# Designing a minibinder against ribosomal RNA large subunit methyltransferase H

A phenylalanine on a helix, with methionines and a proline for neighbours, is the landmark of this site on ribosomal RNA large subunit methyltransferase H from Clostridia. The binder is a 64-residue miniprotein. All the structures and outcomes here are computed predictions, and none comes from a laboratory measurement.

Target sequence: MVNVTLICVGKLKEKYLRDGCAEYIKRLQTFCKINVIEIDEVRLPDNPSAAQISACIENEGKRITAKLPSGAHLITMCIEGKPLDSVELSQTIHKVGVSGVSSFAFVIGGSYGLCEKVKEQSHLRLSMSKMTFPHQFARMMLLEQIYRAFHIINNGKYHK

Starting binder: MEIVIRRRKNGLRVTLYFGDGRVAFNLSFENFRDLYKNAEPEFREALRKAYEEEVERWLKEESS

Predicted structure:
Amino acid sequence: MVNVTLICVGKLKEKYLRDGCAEYIKRLQTFCKINVIEIDEVRLPDNPSAAQISACIENEGKRITAKLPSGAHLITMCIEGKPLDSVELSQTIHKVGVSGVSSFAFVIGGSYGLCEKVKEQSHLRLSMSKMTFPHQFARMMLLEQIYRAFHIINNGKYHK
Amino acid sequence: MEIVIRRRKNGLRVTLYFGDGRVAFNLSFENFRDLYKNAEPEFREALRKAYEEEVERWLKEESS
């Protein structure tokens, strides 16, 4: 069974987001061993300096890197990444799986973005939308996309 | 991105479509107000348009 690790910065502050994510995590357990790791968000003052933002991003990046599963196929969520549709994502997961890799790691950065050093480690920089979402929705949207991709791999009816 | 809003007895059901994916959640009116007030401009405008479309749909239902 495939291992999926989702590393996210920050907590889900609203119940509807926690419930929504929990539902997709429950559904994903049919297809994979899903583990969600939350990295604590660094608090910054209002109107933080460029240096404060850079330090925040770097701190988060180091903590993300420390949590990466050894040997995992790393996918980072980036606005500038490749905009794959669900079929293309499913094909990517399937191809990597048949090549002998049984572990995937997905990373969502914090409010100020994802550390470049983490992105440079990724096997794929993935974009879900050109519109910037508040990061609180990104987790639920990514979980839905992973679920949809596994359904496609297993010829499920969820997609279409 | 497309947003669809449908009224419910005690709130709104909001569906976010992104590419070929979608997520949906039920919001209290207070949750929606907070979401709207805190949204970045592009997302806020999409929410506003979706809400106005639901209001127009509801008004048509009453007039027919």

In the starting model, that phenylalanine, target Phe137, is surrounded by binder Leu16, Phe25, Leu35 and Phe43. On one side, binder Phe25, Leu27 and Asn31 meet target Tyr16. On the other, binder Phe18 and Val23 rest against methionines, and binder Asp20 hydrogen-bonds to target Ser86. Each mutant is made from the best design so far, called the current lead, and compared with it.

## 1. M1K/E42R

Predicted binding after M1K/E42R remains comparable, so the starting design stays the current lead. Binder Met1 lies against target Met131 and Phe133, whereas lysine finds no lasting partner. In the second helix, binder Glu42 rests on Met131, which arginine only grazes. New contacts from binder Glu2 to target Met131 and from binder Phe18 to target Glu144 may offset these losses.

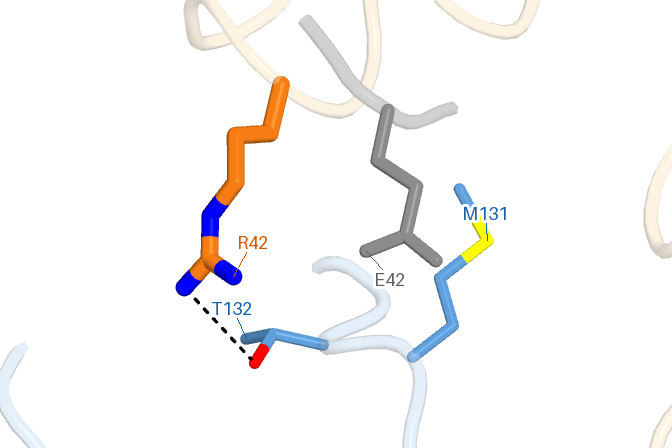
E42R is shown near target Met131 and Thr132, with the old side chain gray, the new one orange and target residues blue. Only one of the repeated predictions is pictured each time, with dashes for its possible hydrogen bonds; the description keeps to bonds found in a majority of the models.

## 2. N31E/D34K

Incorporating N31E/D34K is predicted to boost affinity, and this mutant becomes the current lead. Both replacements sit in the binder's first helix. Asp34 has no stable contact with the target, but Lys34 forms a salt bridge with target Glu14. Binder Glu31 keeps the asparagine's contact with target Tyr16, although it brings a like charge near Glu14, and binder Ala46 now reaches target Met131. The salt bridge is a plausible source of the gain, but this mutant cannot separate the two replacements.

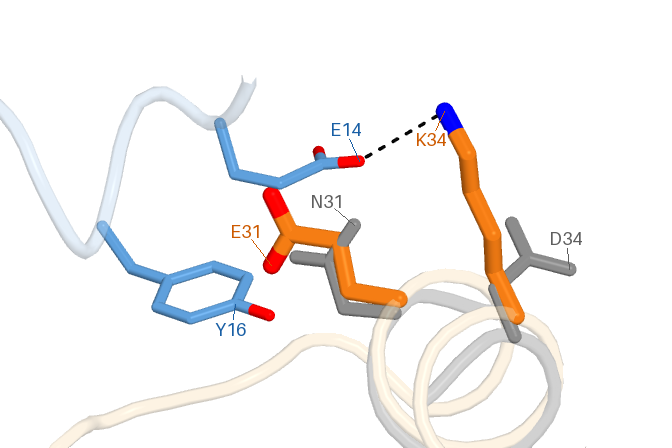
N31E/D34K is shown with target Glu14 and Tyr16.

## 3. E54A

If E54A is engineered into the binder, the target is expected to find it an essentially unchanged partner. Position 54, in the second helix, makes no persistent target contact as either glutamate or alanine. Binder Ala46 loses touch with target Met131 at no evident cost. The current lead keeps Glu54.

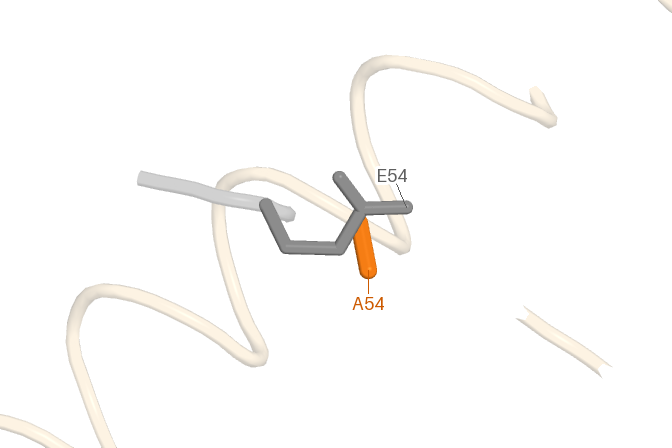
E54A is shown, with no target residue near enough to draw.

## 4. L27V

Carrying L27V, the binder is predicted to bind much like the current lead, and the replacement is set aside. At this position in the third strand, both leucine and the shorter, beta-branched valine touch target Tyr16. Contacts from binder Phe25 to target Leu17 and from binder Ala46 to target Met131 lapse, apparently with little effect.

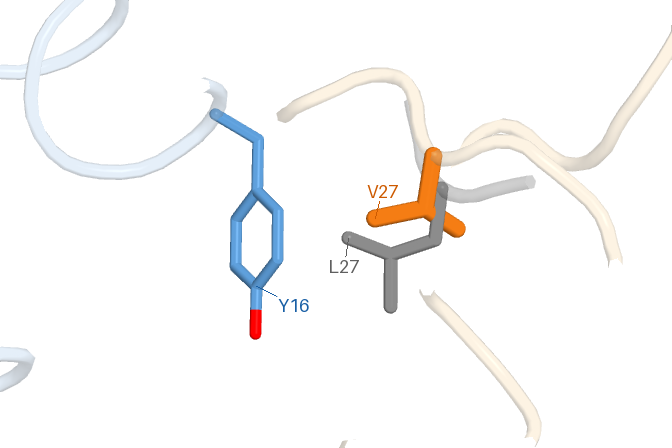
L27V is shown beside target Tyr16.

## 5. L27M

After L27M, the modelled binder holds the target more tightly than the current lead does, so Met27 is carried forward. Methionine touches target Tyr16 just as leucine and valine do, so the contacts alone do not explain the gain. Perhaps its longer, flexible, unbranched chain fits the ring better, helped by the attraction between sulfur and aromatic groups.

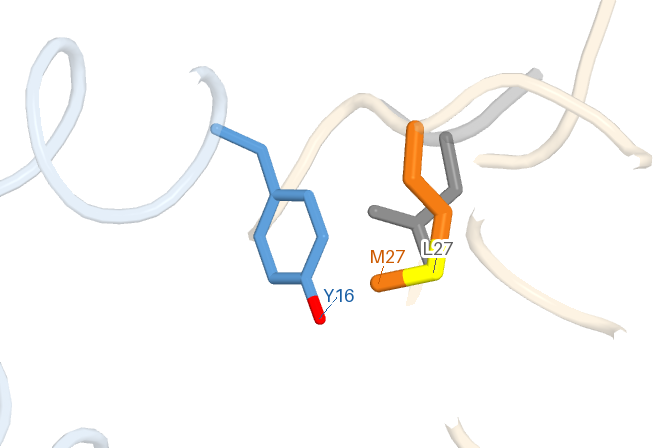
L27M is shown beside target Tyr16.

## 6. E54A with Met27 in place

Computed binding after E54A again remains comparable, and the current lead stands. Neither side chain engages the target, and this time the contact that lapses is between binder Glu40 and target Thr132. The same result in two backgrounds suggests that Glu54 contributes little to the interface.

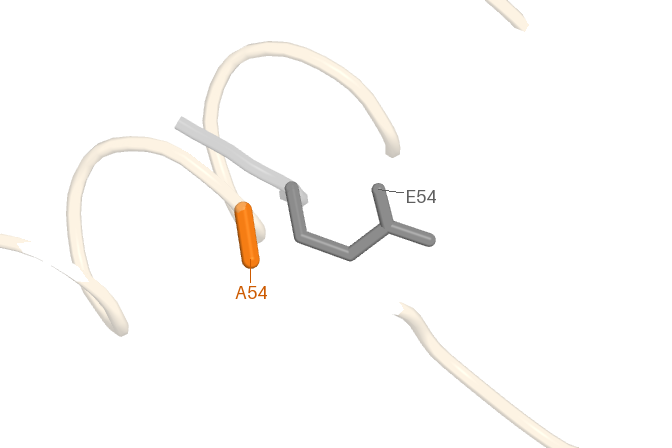
E54A is shown, with no target residue within drawing range.

## 7. L35E

Incorporating L35E is predicted to reduce affinity sharply, and Leu35 stays. This first-helix leucine lies against target Phe137, and with glutamate there the binder cannot be placed reliably on the target. The likely reason is that burying a carboxylate beside a nonpolar ring strips it of water without offering a compensating partner.

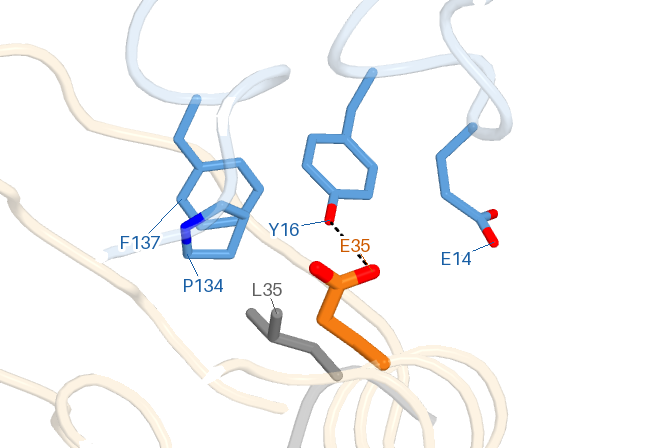
L35E is shown with target Glu14, Tyr16, Pro134 and Phe137.

## 8. E31Y/E42W

If E31Y/E42W is built in, the target is expected to find the binder a much looser partner, so neither replacement is kept. Binder Tyr31 removes the like charge near target Glu14, hydrogen-bonds to that residue, and touches Lys15 as well as Tyr16. Binder Trp42 leaves the glutamate's partner, target Met131, for Pro134 and Phe137.

Contacts also shift farther away. Binder Met1 and Val23 both lose target Met141, for example, while Val23 gains target Tyr24. The new contacts look favorable individually and do not explain the decline. The bulky rings may push the binder into a poorer overall fit, but neither can be blamed alone.

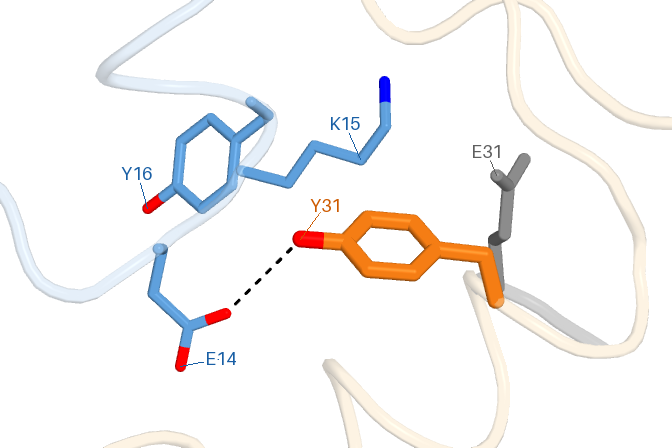
E31Y is shown with target Glu14, Lys15 and Tyr16, the old binder being laid onto the new pose.

## 9. F25S

Carrying F25S, the mutant is predicted to be a far weaker binder than the current lead, and it is dropped. From the third strand, binder Phe25 spans target Tyr16, Leu17, Phe137 and Met140, linking two parts of the site. With serine, no convincing bound arrangement emerges. A small polar side chain presumably leaves this hydrophobic space unfilled.

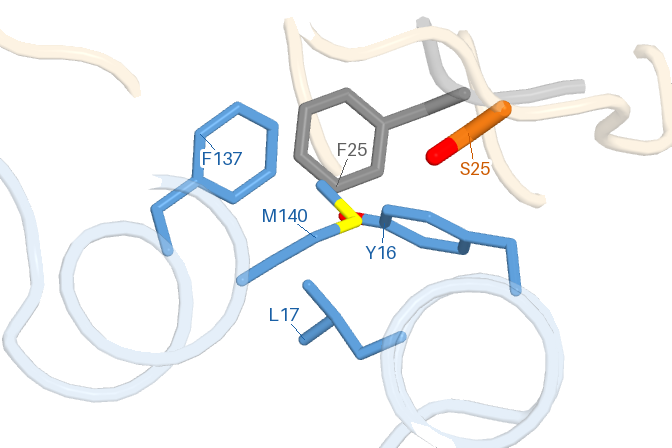
F25S is shown among target Tyr16, Leu17, Phe137 and Met140.

## 10. K34M

After K34M, the modelled binder holds the target more loosely than the current lead does, so Lys34 stays. Methionine is similar in length to lysine but uncharged, and it gives up the salt bridge to target Glu14 without finding another partner. Binder Met1 also loses target Met141, and binder Glu40 loses target Thr132. This single replacement supports the inference that the positive charge at position 34 is useful.

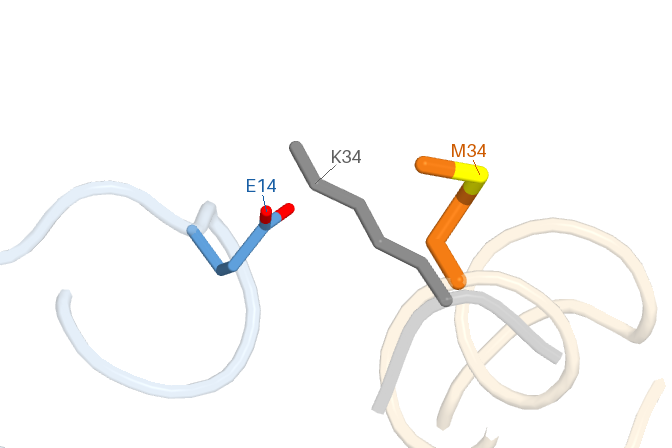
K34M is shown near target Glu14.

## 11. G21W

Predicted binding improves after G21W, and this mutant becomes the current lead. Binder Gly21, in the third strand, only brushes target Glu144, Gln145 and Arg148. Tryptophan settles against target Asp85, Ser86, Leu89, Gln145 and Arg148, and hydrogen-bonds to the backbone of Leu84. An indole offers both a broad face and an NH donor, which probably suits this partly polar surface.

Next door, binder Asp20 gains a salt bridge with target Arg148. Together these additions seem to outweigh the contacts lost from binder Met1 to target Phe133 and Met141, and from binder Phe18 to target Gln145.

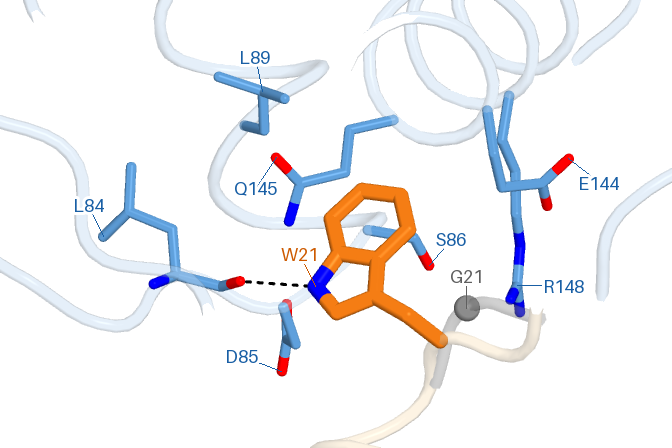
G21W is shown with target Leu84, Asp85, Ser86, Leu89, Glu144, Gln145 and Arg148.

## 12. F18K/D20L

Incorporating F18K/D20L is predicted to reduce affinity greatly, and the current lead is retained. Binder Phe18, in the second strand, sits against target Met128 and Met141. Binder Asp20, in the following loop, hydrogen-bonds to target Ser86 and pairs with Arg148. The mutant has no dependable docked position. It puts a charge at a hydrophobic contact and a hydrocarbon at a polar one, and either mismatch, or both, could be responsible.

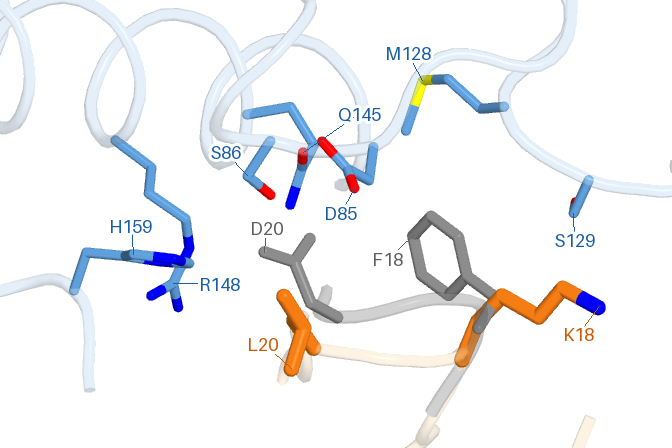
F18K/D20L is shown with target residues including Asp85, Ser86, Met128 and Arg148.

## 13. W21G/V55P

If W21G/V55P is introduced, the target is expected to find the binder a looser partner, and the pair is discarded. Glycine trades the tryptophan's packing and hydrogen bond for glancing contacts, and binder Asp20 loses its salt bridge with target Arg148. Binder position 55 has no consistent target contact before or after, although proline could disturb the second helix. Losing the indole is the likelier cause, but the two effects are not separated.

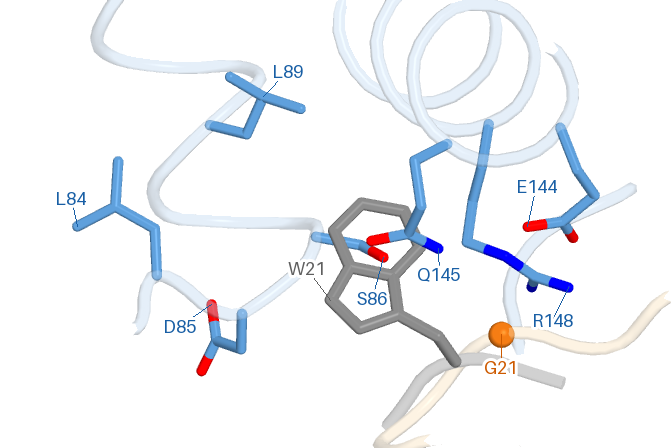
W21G is shown with target residues including Leu84, Leu89, Gln145 and Arg148.

## 14. Y17F/W21G

Carrying Y17F/W21G, the mutant is computed to be a weaker binder than the current lead, which stays in place. Binder position 17, in the second strand, has no regular target partner with either ring. Gly21 again only skims the target, and binder Asp20 loses both its salt bridge and its backbone hydrogen bond to target Arg148. W21G is common to this mutant and the previous one and reverses an isolated gain, so it probably explains much of both declines.

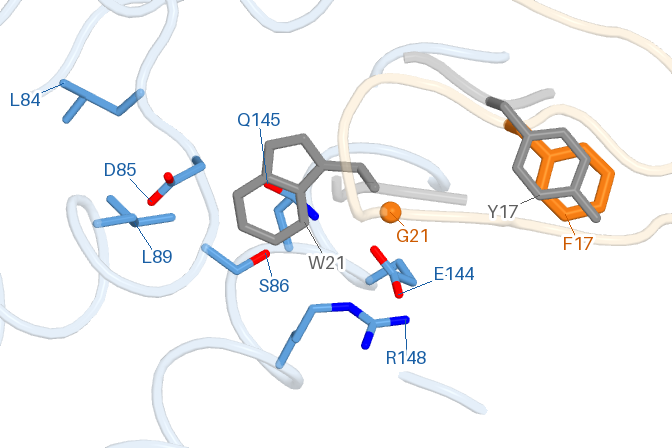
Y17F/W21G is shown with target residues including Leu84, Ser86, Gln145 and Arg148.

## 15. F43T

After F43T, the modelled binder holds the target far more loosely than the current lead does, and Phe43 is kept. From the second helix, this ring covers target Thr132, Phe133, Pro134 and Phe137. Threonine still touches Phe133 and hydrogen-bonds to the side chain and backbone of Thr132, but it loses Pro134 and Phe137. Binder Glu42 also parts from target Met131. The new hydrogen bonds apparently cannot repay the lost hydrophobic packing.

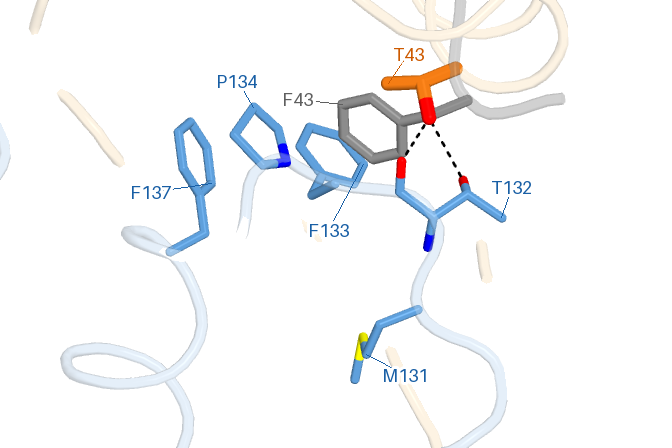
F43T is shown with target Met131, Thr132, Phe133, Pro134 and Phe137.

## 16. R22I/F43Y

Predicted binding deteriorates severely after R22I/F43Y, so neither replacement is adopted. In the current lead, binder Arg22 in the third strand scarcely reaches target Glu144, while Phe43 nestles against target Phe137 and the loop from Thr132 to Pro134. The mutant yields no trustworthy complex. Tyrosine's hydroxyl may be hard to accommodate in that space, but an effect of Ile22 cannot be excluded.

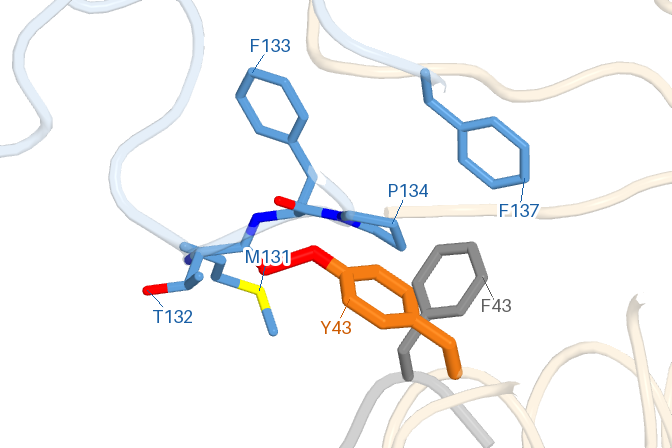
F43Y is shown with target Met131, Thr132, Phe133, Pro134 and Phe137.

## What this target wants from a binder

The best design overall carries G21W/L27M/N31E/D34K. It is predicted to bind far better than the starting design, and its interface is modelled with confidence.

Final binder: MEIVIRRRKNGLRVTLYFGDWRVAFNMSFEEFRKLYKNAEPEFREALRKAYEEEVERWLKEESS

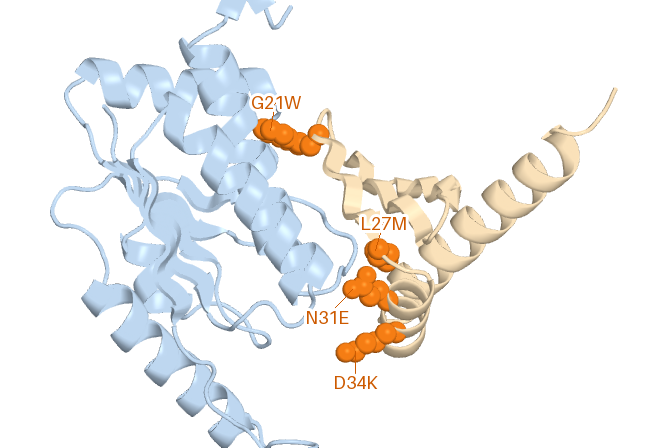
The final complex is shown with the target pale blue, the binder pale orange and the side chains that differ from the start as orange spheres.

The predictions favor a hydrophobic centre around target Phe137, carried by binder Phe25, Leu35 and Phe43. Binder Leu16, Phe18 and Val23 extend this surface over the target's methionines, although none is tested alone.

On one flank, they favor tryptophan at binder position 21, between target Leu84 and Arg148, with binder Asp20 making polar contacts beside it. On the other, they favor methionine over leucine or valine at binder position 27, against target Tyr16, and a positive charge at binder position 34, facing target Glu14. Binder position 54 accepts glutamate or alanine.

The clearest thing to avoid is a charged or small polar side chain in the hydrophobic centre, even one that adds hydrogen bonds. The predictions also disfavor E31Y/E42W, F18K/D20L and R22I/F43Y, though each is judged only as a pair.